A protein surface that mixes charged and nonpolar side chains poses a problem of solvation. Covering the nonpolar groups is favorable, but any charge stripped of water along the way needs a new partner. The site considered here, on a GCN5-related N-acetyltransferase from Sebaldella, is such a surface. It is largely helical, with lysines and acidic residues lying among phenylalanines and aliphatic side chains.

The target sequence is: MISYRKAGKSDIDELVRIRSIFLEEYDRENHLNNKENVDKEVEKYLQKFMDTEIFTGFVAEKDDKIVGTSAIAFYDILPAALYMNGKLGYISNVFVFPEYRKQGIAKKLFELAVNEGLDRNCSKLTLHASKDGEPVYKKFGFVKTATEMEYVNEKFYNTKK

The starting design, a helical minibinder of 83 residues, is: GPMTRAELDEAFYQTQQRINAALGDPRKFLAVLFAIDDAVDVAEEDPELSERMIDRIIEEQKKGAAFAADVRRLARLMRELNA

Folding the sequences together gives this model.
Amino acid sequence: MISYRKAGKSDIDELVRIRSIFLEEYDRENHLNNKENVDKEVEKYLQKFMDTEIFTGFVAEKDDKIVGTSAIAFYDILPAALYMNGKLGYISNVFVFPEYRKQGIAKKLFELAVNEGLDRNCSKLTLHASKDGEPVYKKFGFVKTATEMEYVNEKFYNTKK
Amino acid sequence: GPMTRAELDEAFYQTQQRINAALGDPRKFLAVLFAIDDAVDVAEEDPELSERMIDRIIEEQKKGAAFAADVRRLARLMRELNA
Repeated sequence: MISYRKAGKSDIDELVRIRSIFLEEYDRENHLNNKENVDKEVEKYLQKFMDTEIFTGFVAEKDDKIVGTSAIAFYDILPAALYMNGKLGYISNVFVFPEYRKQGIAKKLFELAVNEGLDRNCSKLTLHASKDGEPVYKKFGFVKTATEMEYVNEKFYNTKK
Repeated sequence: GPMTRAELDEAFYQTQQRINAALGDPRKFLAVLFAIDDAVDVAEEDPELSERMIDRIIEEQKKGAAFAADVRRLARLMRELNA
């Protein structure tokens, strides 16, 4: 039986471990080159923001083990028509261990994050989708945009093999 | 014949927008989308349950025939997206 709950501070060590697995799957080379530093920064972030207005995590459990996660982070930006109140939610960390996939667990974890965003009065919710994830998020009203640009500051990460 | 990917994407977006407009509430909109996908998920193994789930969504919202048609259309489009 799978149960779902909000993550708490007692989950931080396991969530750091799972985030590392997620990032290795998502961006193997950059994560492996930076793993120790990323793990430390993830732990620091969760210690600071878990159980605050900034961050909510969700976990799926079976037999007292976390089998999947999702998360939403909240922030304010200068308003515009499509985000009228300037309150945004960024959904991330949607992950299920391979042996538990295709059981609707990721969908439920995603739904929890989306509902938290709506309950917090976010006018826009965003995420980064992998190619495999894009069809899933499209089912739930998310649309791909072509307007975001990024500059990655190389000061903060290692590119060596 | 089958739709192109571009035609499928456009039909999907437009159908979602009509459902959203009919519901007038983002929480209801997303709940309906998740419920439709739940029905689509069981359709291969239990098509009768899937149809009962779709009927329940339509009946619970009480938005009339156009909404019912859009819900059924979205279910078909979700199956096409999964294919």

All structures here are predictions, and every statement about binding is drawn from them, with nothing measured. Each variant is compared with its parent, the best design up to that point. The target residues discussed run from Lys107 to Val143, so all lower numbers belong to the binder.

The first variant, F34N, changes a residue in binder helix 2 whose ring lies against target Lys107, Phe110, Glu111 and Phe140. Predicted binding is much weaker, and the binder can no longer be placed reliably on the target. A small, polar amide probably cannot replace the broad nonpolar face that Phe34 offers to the two target phenylalanines.

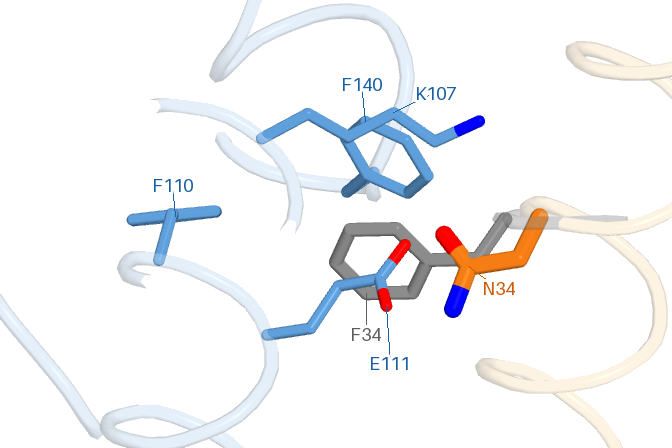
F34N is shown with target Lys107, Phe110, Glu111 and Phe140, with the old side chain in gray, the new one in orange and target residues in blue. In every panel, a dashed line is a polar contact in that particular model; only those that persist from model to model count as bonds in the text.

L33H/D37V alters two more positions on helix 2. Leu33 touches target Phe140, while Asp37 forms salt bridges with Lys107 and Lys139 and rests against Lys139 and Phe140. The pair is strongly disfavored by the calculation, which finds no dependable binding mode. One swap makes a nonpolar contact more polar and the other removes a charge between two lysines, so either could be responsible.

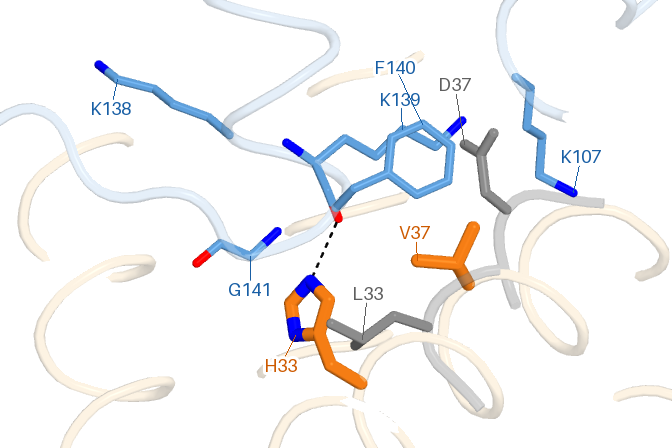
L33H/D37V is shown with target Lys107, Lys138, Lys139, Phe140 and Gly141.

F34Y adds a hydroxyl to the binder ring that meets target Lys107, Phe110, Glu111 and Phe140. Predicted affinity falls. Tyr34 keeps the other contacts but loses Phe110, and binder Arg27 loses its hydrogen bond to target Asn115. The hydroxyl may be hard to accommodate on this nonpolar patch, shifting the ring and its helix.

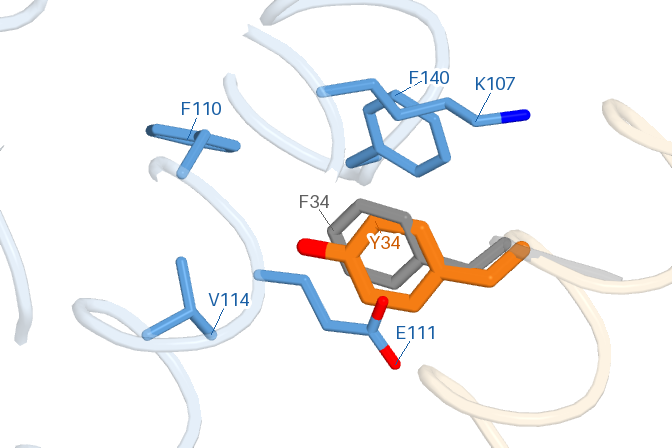
F34Y appears beside target Lys107, Phe110, Glu111, Val114 and Phe140.

In A35G/M78D, the alanine being replaced in helix 2 has no consistent target contact, and the methionine in helix 4 leans on target Lys139. The swaps are predicted to destabilize the complex greatly, leaving its geometry uncertain. Glycine may weaken the helix, and aspartate, though opposite in charge to lysine, lacks the reach and nonpolar surface of methionine. The two effects cannot be separated.

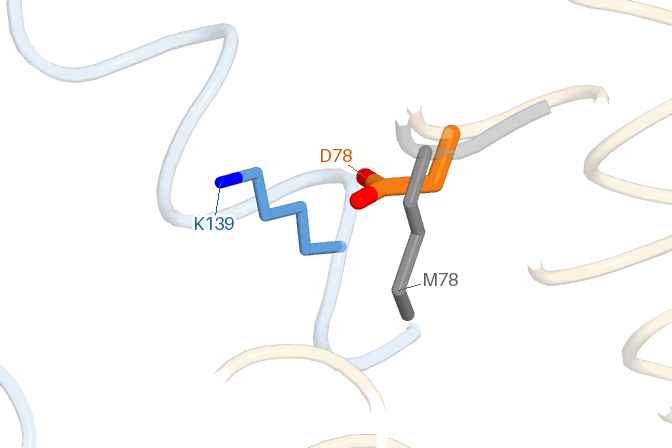
M78D is shown near target Lys139, with the variant overlaid on the parent's pose.

Q16L/D37L replaces two polar residues with leucine. Gln16, in helix 1, hydrogen bonds to the target backbone at Lys138 and Lys139, and Asp37 pairs with Lys107 and Lys139. Predicted affinity falls steeply, and no reliable arrangement of the chains emerges. Leucine can supply neither interaction, so either swap could leave polar target groups covered but unpaired.

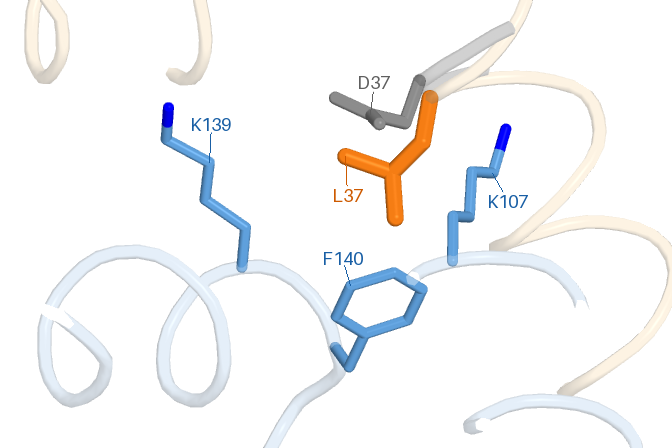
The D37L swap is drawn with target Lys107, Lys139 and Phe140.

The variant P26F/D37T changes a helix 2 proline that only grazes target Leu118, along with the aspartate between Lys107 and Lys139. It is predicted to be highly deleterious, and the binder's position becomes uncertain. Threonine is polar but uncharged, which suggests that polarity alone does not satisfy the lysines, although the bulky new Phe26 could also be at fault.

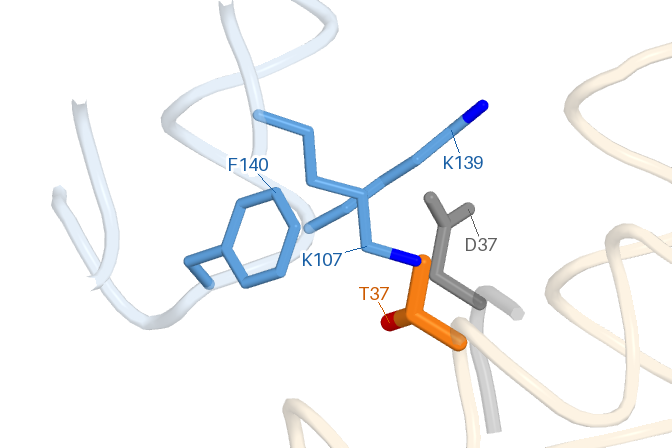
The D37T swap is drawn with target Lys107, Lys139 and Phe140.

D38Y/D41Q exchanges two other helix 2 aspartates, each salt-bridged to target Lys107. The calculation strongly disfavors this variant and yields no trustworthy model of the complex. Asp37 is still present, so the wider cluster of negative charge around Lys107 may matter, or the tyrosine may simply fit poorly.

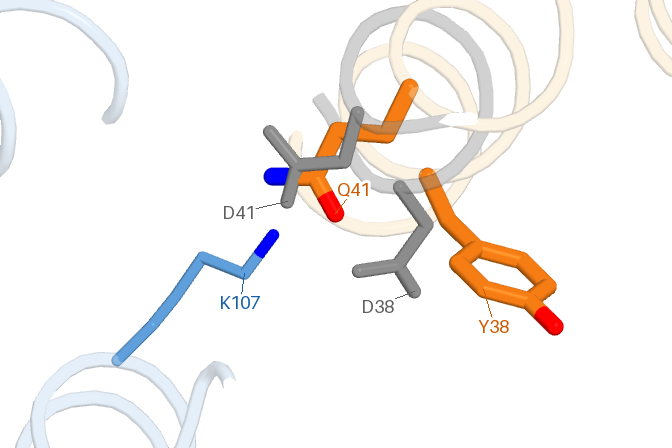
D38Y/D41Q is shown with target Lys107.

L81F puts an aromatic ring on helix 4, where the leucine touches target Pro135. The swap is predicted to be neutral and is not kept. Phe81 reaches both Pro135 and Lys138, but binder Phe12 loses its contact with Lys138, so the gain and the loss may cancel.

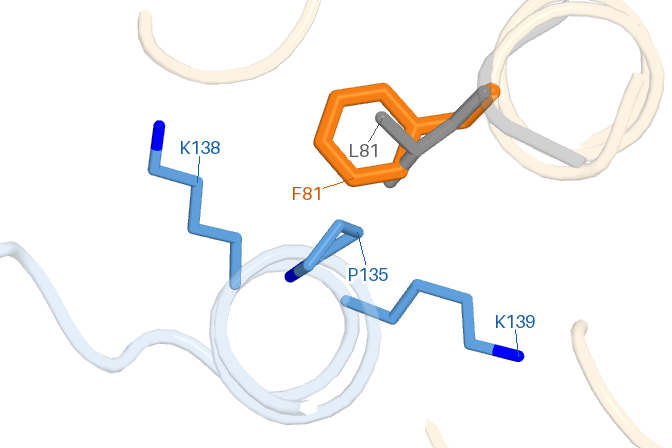
L81F appears beside target Pro135, Lys138 and Lys139.

D37K reverses the charge of the binder residue that bridges target Lys107 and Lys139. Predicted binding is far weaker, with no well-defined placement of the binder. Because this swap is made alone, it shows that position 37 matters in its own right. A lysine there would probably repel the two target side chains that aspartate attracts.

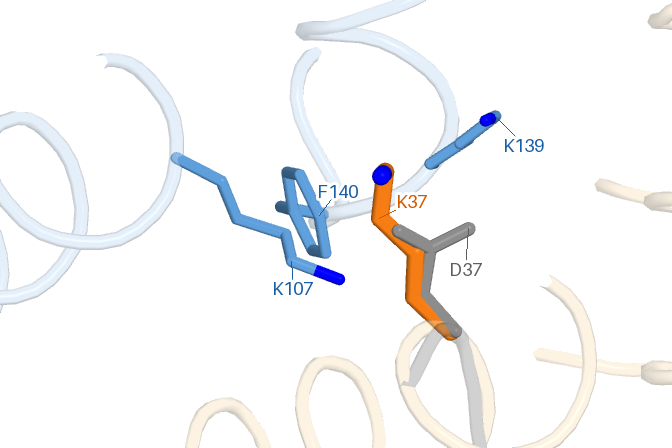
D37K is overlaid on the parent's pose beside target Lys107, Lys139 and Phe140.

Y13I trades the helix 1 tyrosine that lies against target Val143 for a branched aliphatic residue. Predicted affinity is essentially unchanged, and the parent keeps its tyrosine. Ile13 touches the same valine, suggesting that this loop contact needs some nonpolar surface but neither the ring nor the hydroxyl.

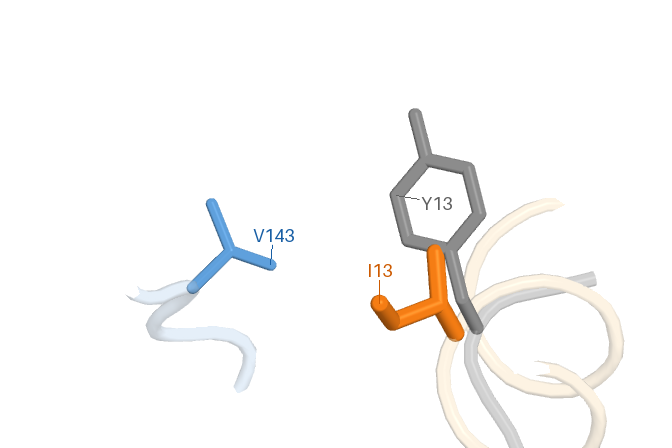
Y13I is shown with target Val143.

L33I replaces the binder leucine on target Phe140 with its isomer. The swap is predicted to destabilize the complex, and the model is too uncertain to assign new contacts. Since size and hydrophobicity hardly change, shape is the likely cause. Isoleucine branches next to the backbone, which restricts its conformations in a helix and may keep it from meeting the ring.

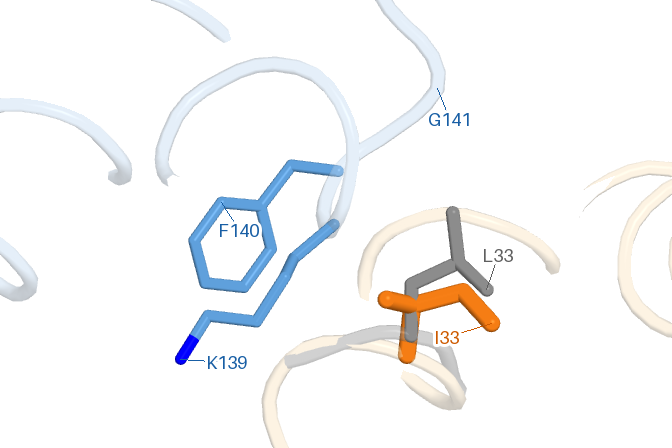
L33I appears beside target Lys139, Phe140 and Gly141.

D9W/L30V changes Asp9 in helix 1, which forms a salt bridge with target Lys138, and Leu30 in helix 2, which covers Val114 and Leu118. Predicted affinity rises, and this variant becomes the parent. Trp9 lies against target Pro135 and Lys138, Val30 retains the leucine's partners, and binder Phe12 gives up its packing against Lys138. An indole along the lysine's hydrocarbon chain may be worth more than a salt bridge competing with water, but neither swap can be credited alone.

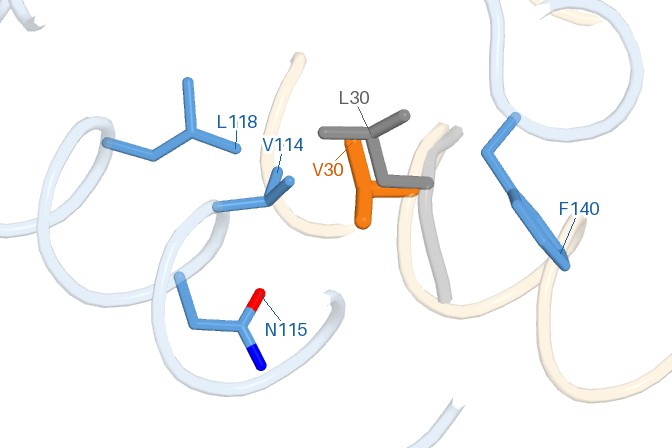
The L30V swap is drawn with target Val114, Asn115, Leu118 and Phe140.

L81W/N82D alters neighbors on helix 4. In the current parent, Leu81 makes no persistent target contact and Asn82 only brushes Lys139. The pair is favored by the calculation, and both swaps are carried forward. Trp81 hydrogen bonds to the backbone of target Pro135 and lies against Pro135, Lys138 and Lys139, while Asp82 forms a salt bridge with Lys139. Elsewhere, binder Trp9 moves from Pro135 to Val143, and Asp37 gains packing against Lys139. Both swaps plausibly help, since the indole offers a hydrogen bond donor that leucine and phenylalanine lack, and the carboxylate complements the lysine.

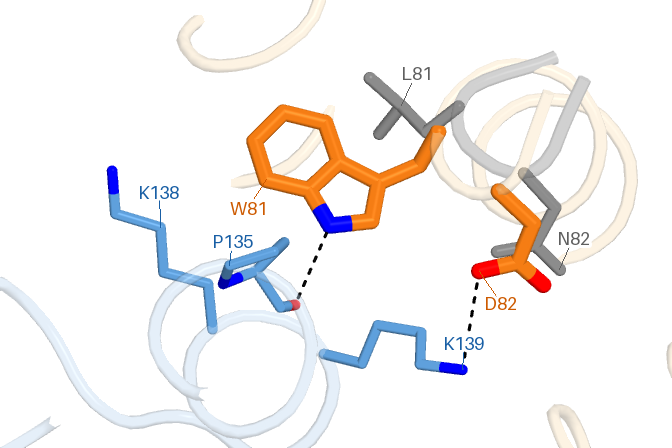
L81W/N82D is shown with target Pro135, Lys138 and Lys139.

W81E/D82G replaces that same indole, seated on target Pro135, Lys138 and Lys139, and the aspartate paired with Lys139. Predicted binding is much weaker. Neither new residue keeps a regular target contact, and binder Trp9 slips from Val143 back to Pro135. A negative charge at position 81 apparently cannot make up for the combined loss of packing, hydrogen bond and salt bridge.

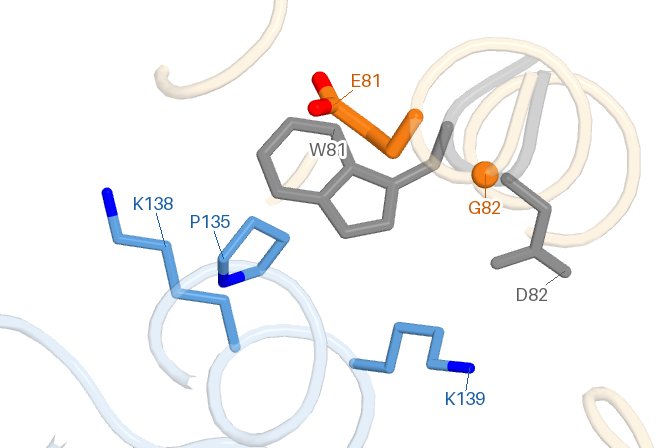
W81E/D82G is shown with target Pro135, Lys138 and Lys139.

F34N/D41Y changes the binder ring that contacts target Lys107, Phe110, Glu111 and Phe140, together with an aspartate paired with Lys107. The combination is predicted to be severely deleterious, and no convincing bound structure is found. This agrees with the result for F34N alone. Neither the added tyrosine nor the swaps adopted since then appear to compensate for the missing ring.

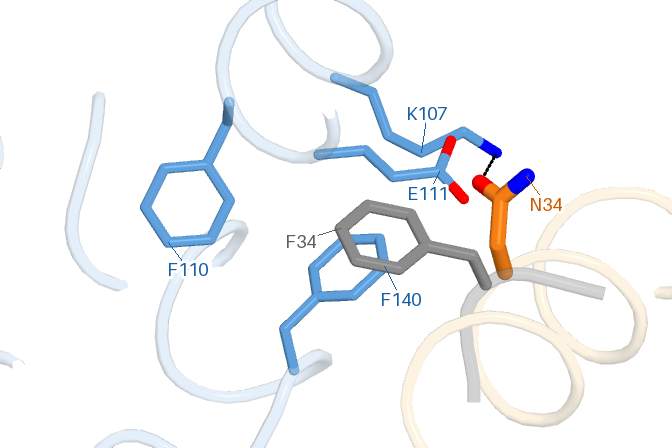
The F34N swap is drawn with target Lys107, Phe110, Glu111 and Phe140.

F12L shrinks a helix 1 residue that rests on target Lys139 in the parent. The swap is predicted to stabilize the complex, and the variant becomes the new parent. Leu12 itself only skims Lys138, but binder Met78 and Asp82 both gain packing against Lys139. The benefit may therefore be indirect, with the smaller side chain leaving room for the lysine to settle against helix 4.

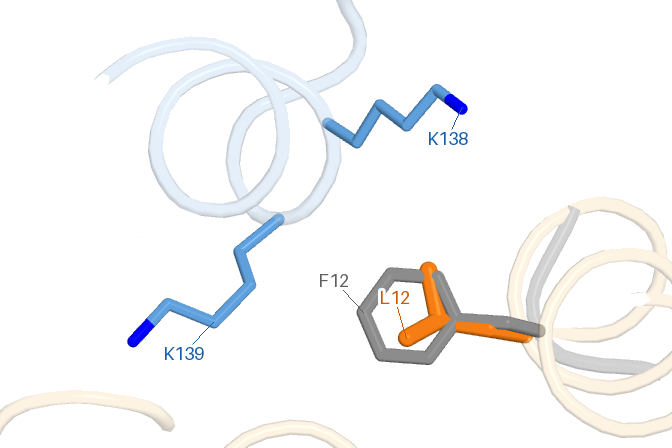
F12L appears beside target Lys138 and Lys139.

W81L restores the starting leucine in place of the tryptophan that hydrogen bonds to target Pro135 and contacts Lys138 and Lys139. Predicted affinity falls. Leu81 finds no lasting contact, binder Asp82 loses its packing against Lys139, and Trp9 again trades Val143 for Pro135. This single swap isolates a contribution from Trp81, which probably both holds the target and helps position nearby binder side chains.

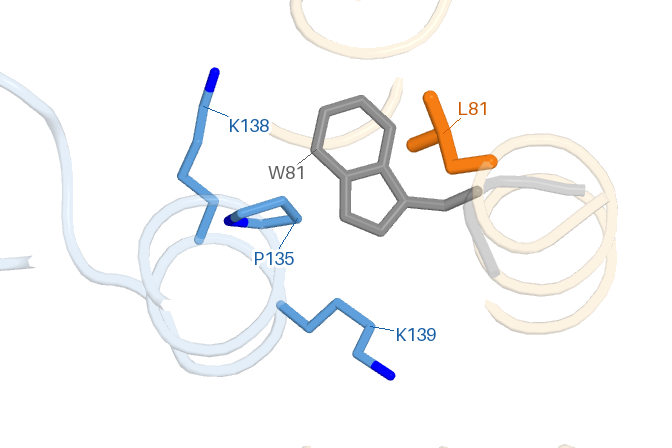
W81L appears beside target Pro135, Lys138 and Lys139.

D37R/W81K puts basic residues in place of the aspartate between target Lys107 and Lys139 and the tryptophan on Pro135, Lys138 and Lys139. The variant is heavily disfavored by the calculation, which cannot settle on a binding mode. Both swaps bring positive charge toward a lysine-rich surface, so repulsion probably adds to the loss of the old contacts.

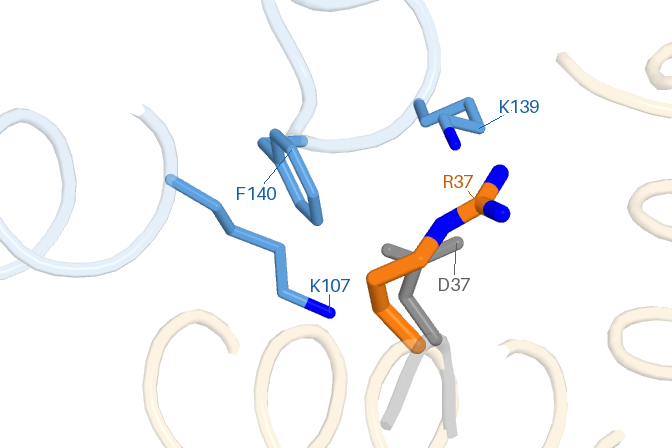
The D37R swap is overlaid on the parent's pose beside target Lys107, Lys139 and Phe140.

The best design overall carries D9W/F12L/L30V/L81W/N82D. Its predicted binding is much stronger than that of the starting design, and its interface is modelled with confidence.

Its sequence is: GPMTRAELWEALYQTQQRINAALGDPRKFVAVLFAIDDAVDVAEEDPELSERMIDRIIEEQKKGAAFAADVRRLARLMREWDA

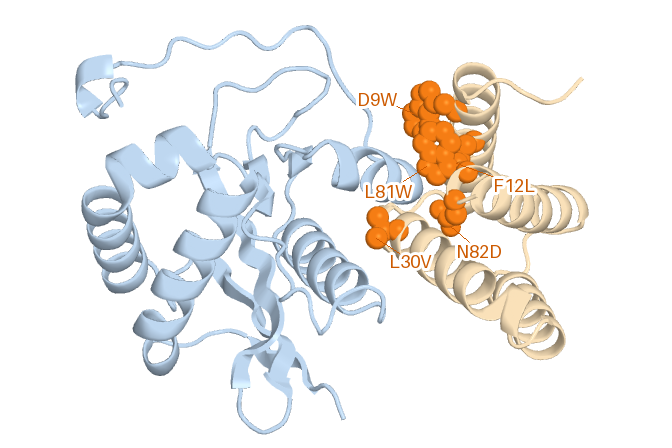
The whole final complex is shown with the target in pale blue, the binder in pale orange and the side chains that differ from the start as orange spheres.

Against this target, the predictions favor a binder whose helix 2 combines closely fitted nonpolar residues with an acidic cluster. Position 34 is best served by phenylalanine against target Phe110 and Phe140, and position 33 by leucine against Phe140, while valine at 30 suffices to cover Val114 and Leu118. Aspartate at 37 bridges target Lys107 and Lys139, with Asp38 and Asp41 also pairing with Lys107.

Around target Pro135, Lys138 and Lys139, the predictions favor tryptophan at binder position 81 and, alongside it, leucine over phenylalanine at 12. Trp9, Gln16, Met78 and Asp82 add packing, backbone hydrogen bonds and a salt bridge, although their separate contributions are unresolved. Position 13 accepts either tyrosine or isoleucine against target Val143. The changes to avoid are positive charge facing the target lysines, loss of the helix 2 carboxylates, polar groups at 33 or 34, and even such conservative swaps at those positions as L33I and F34Y.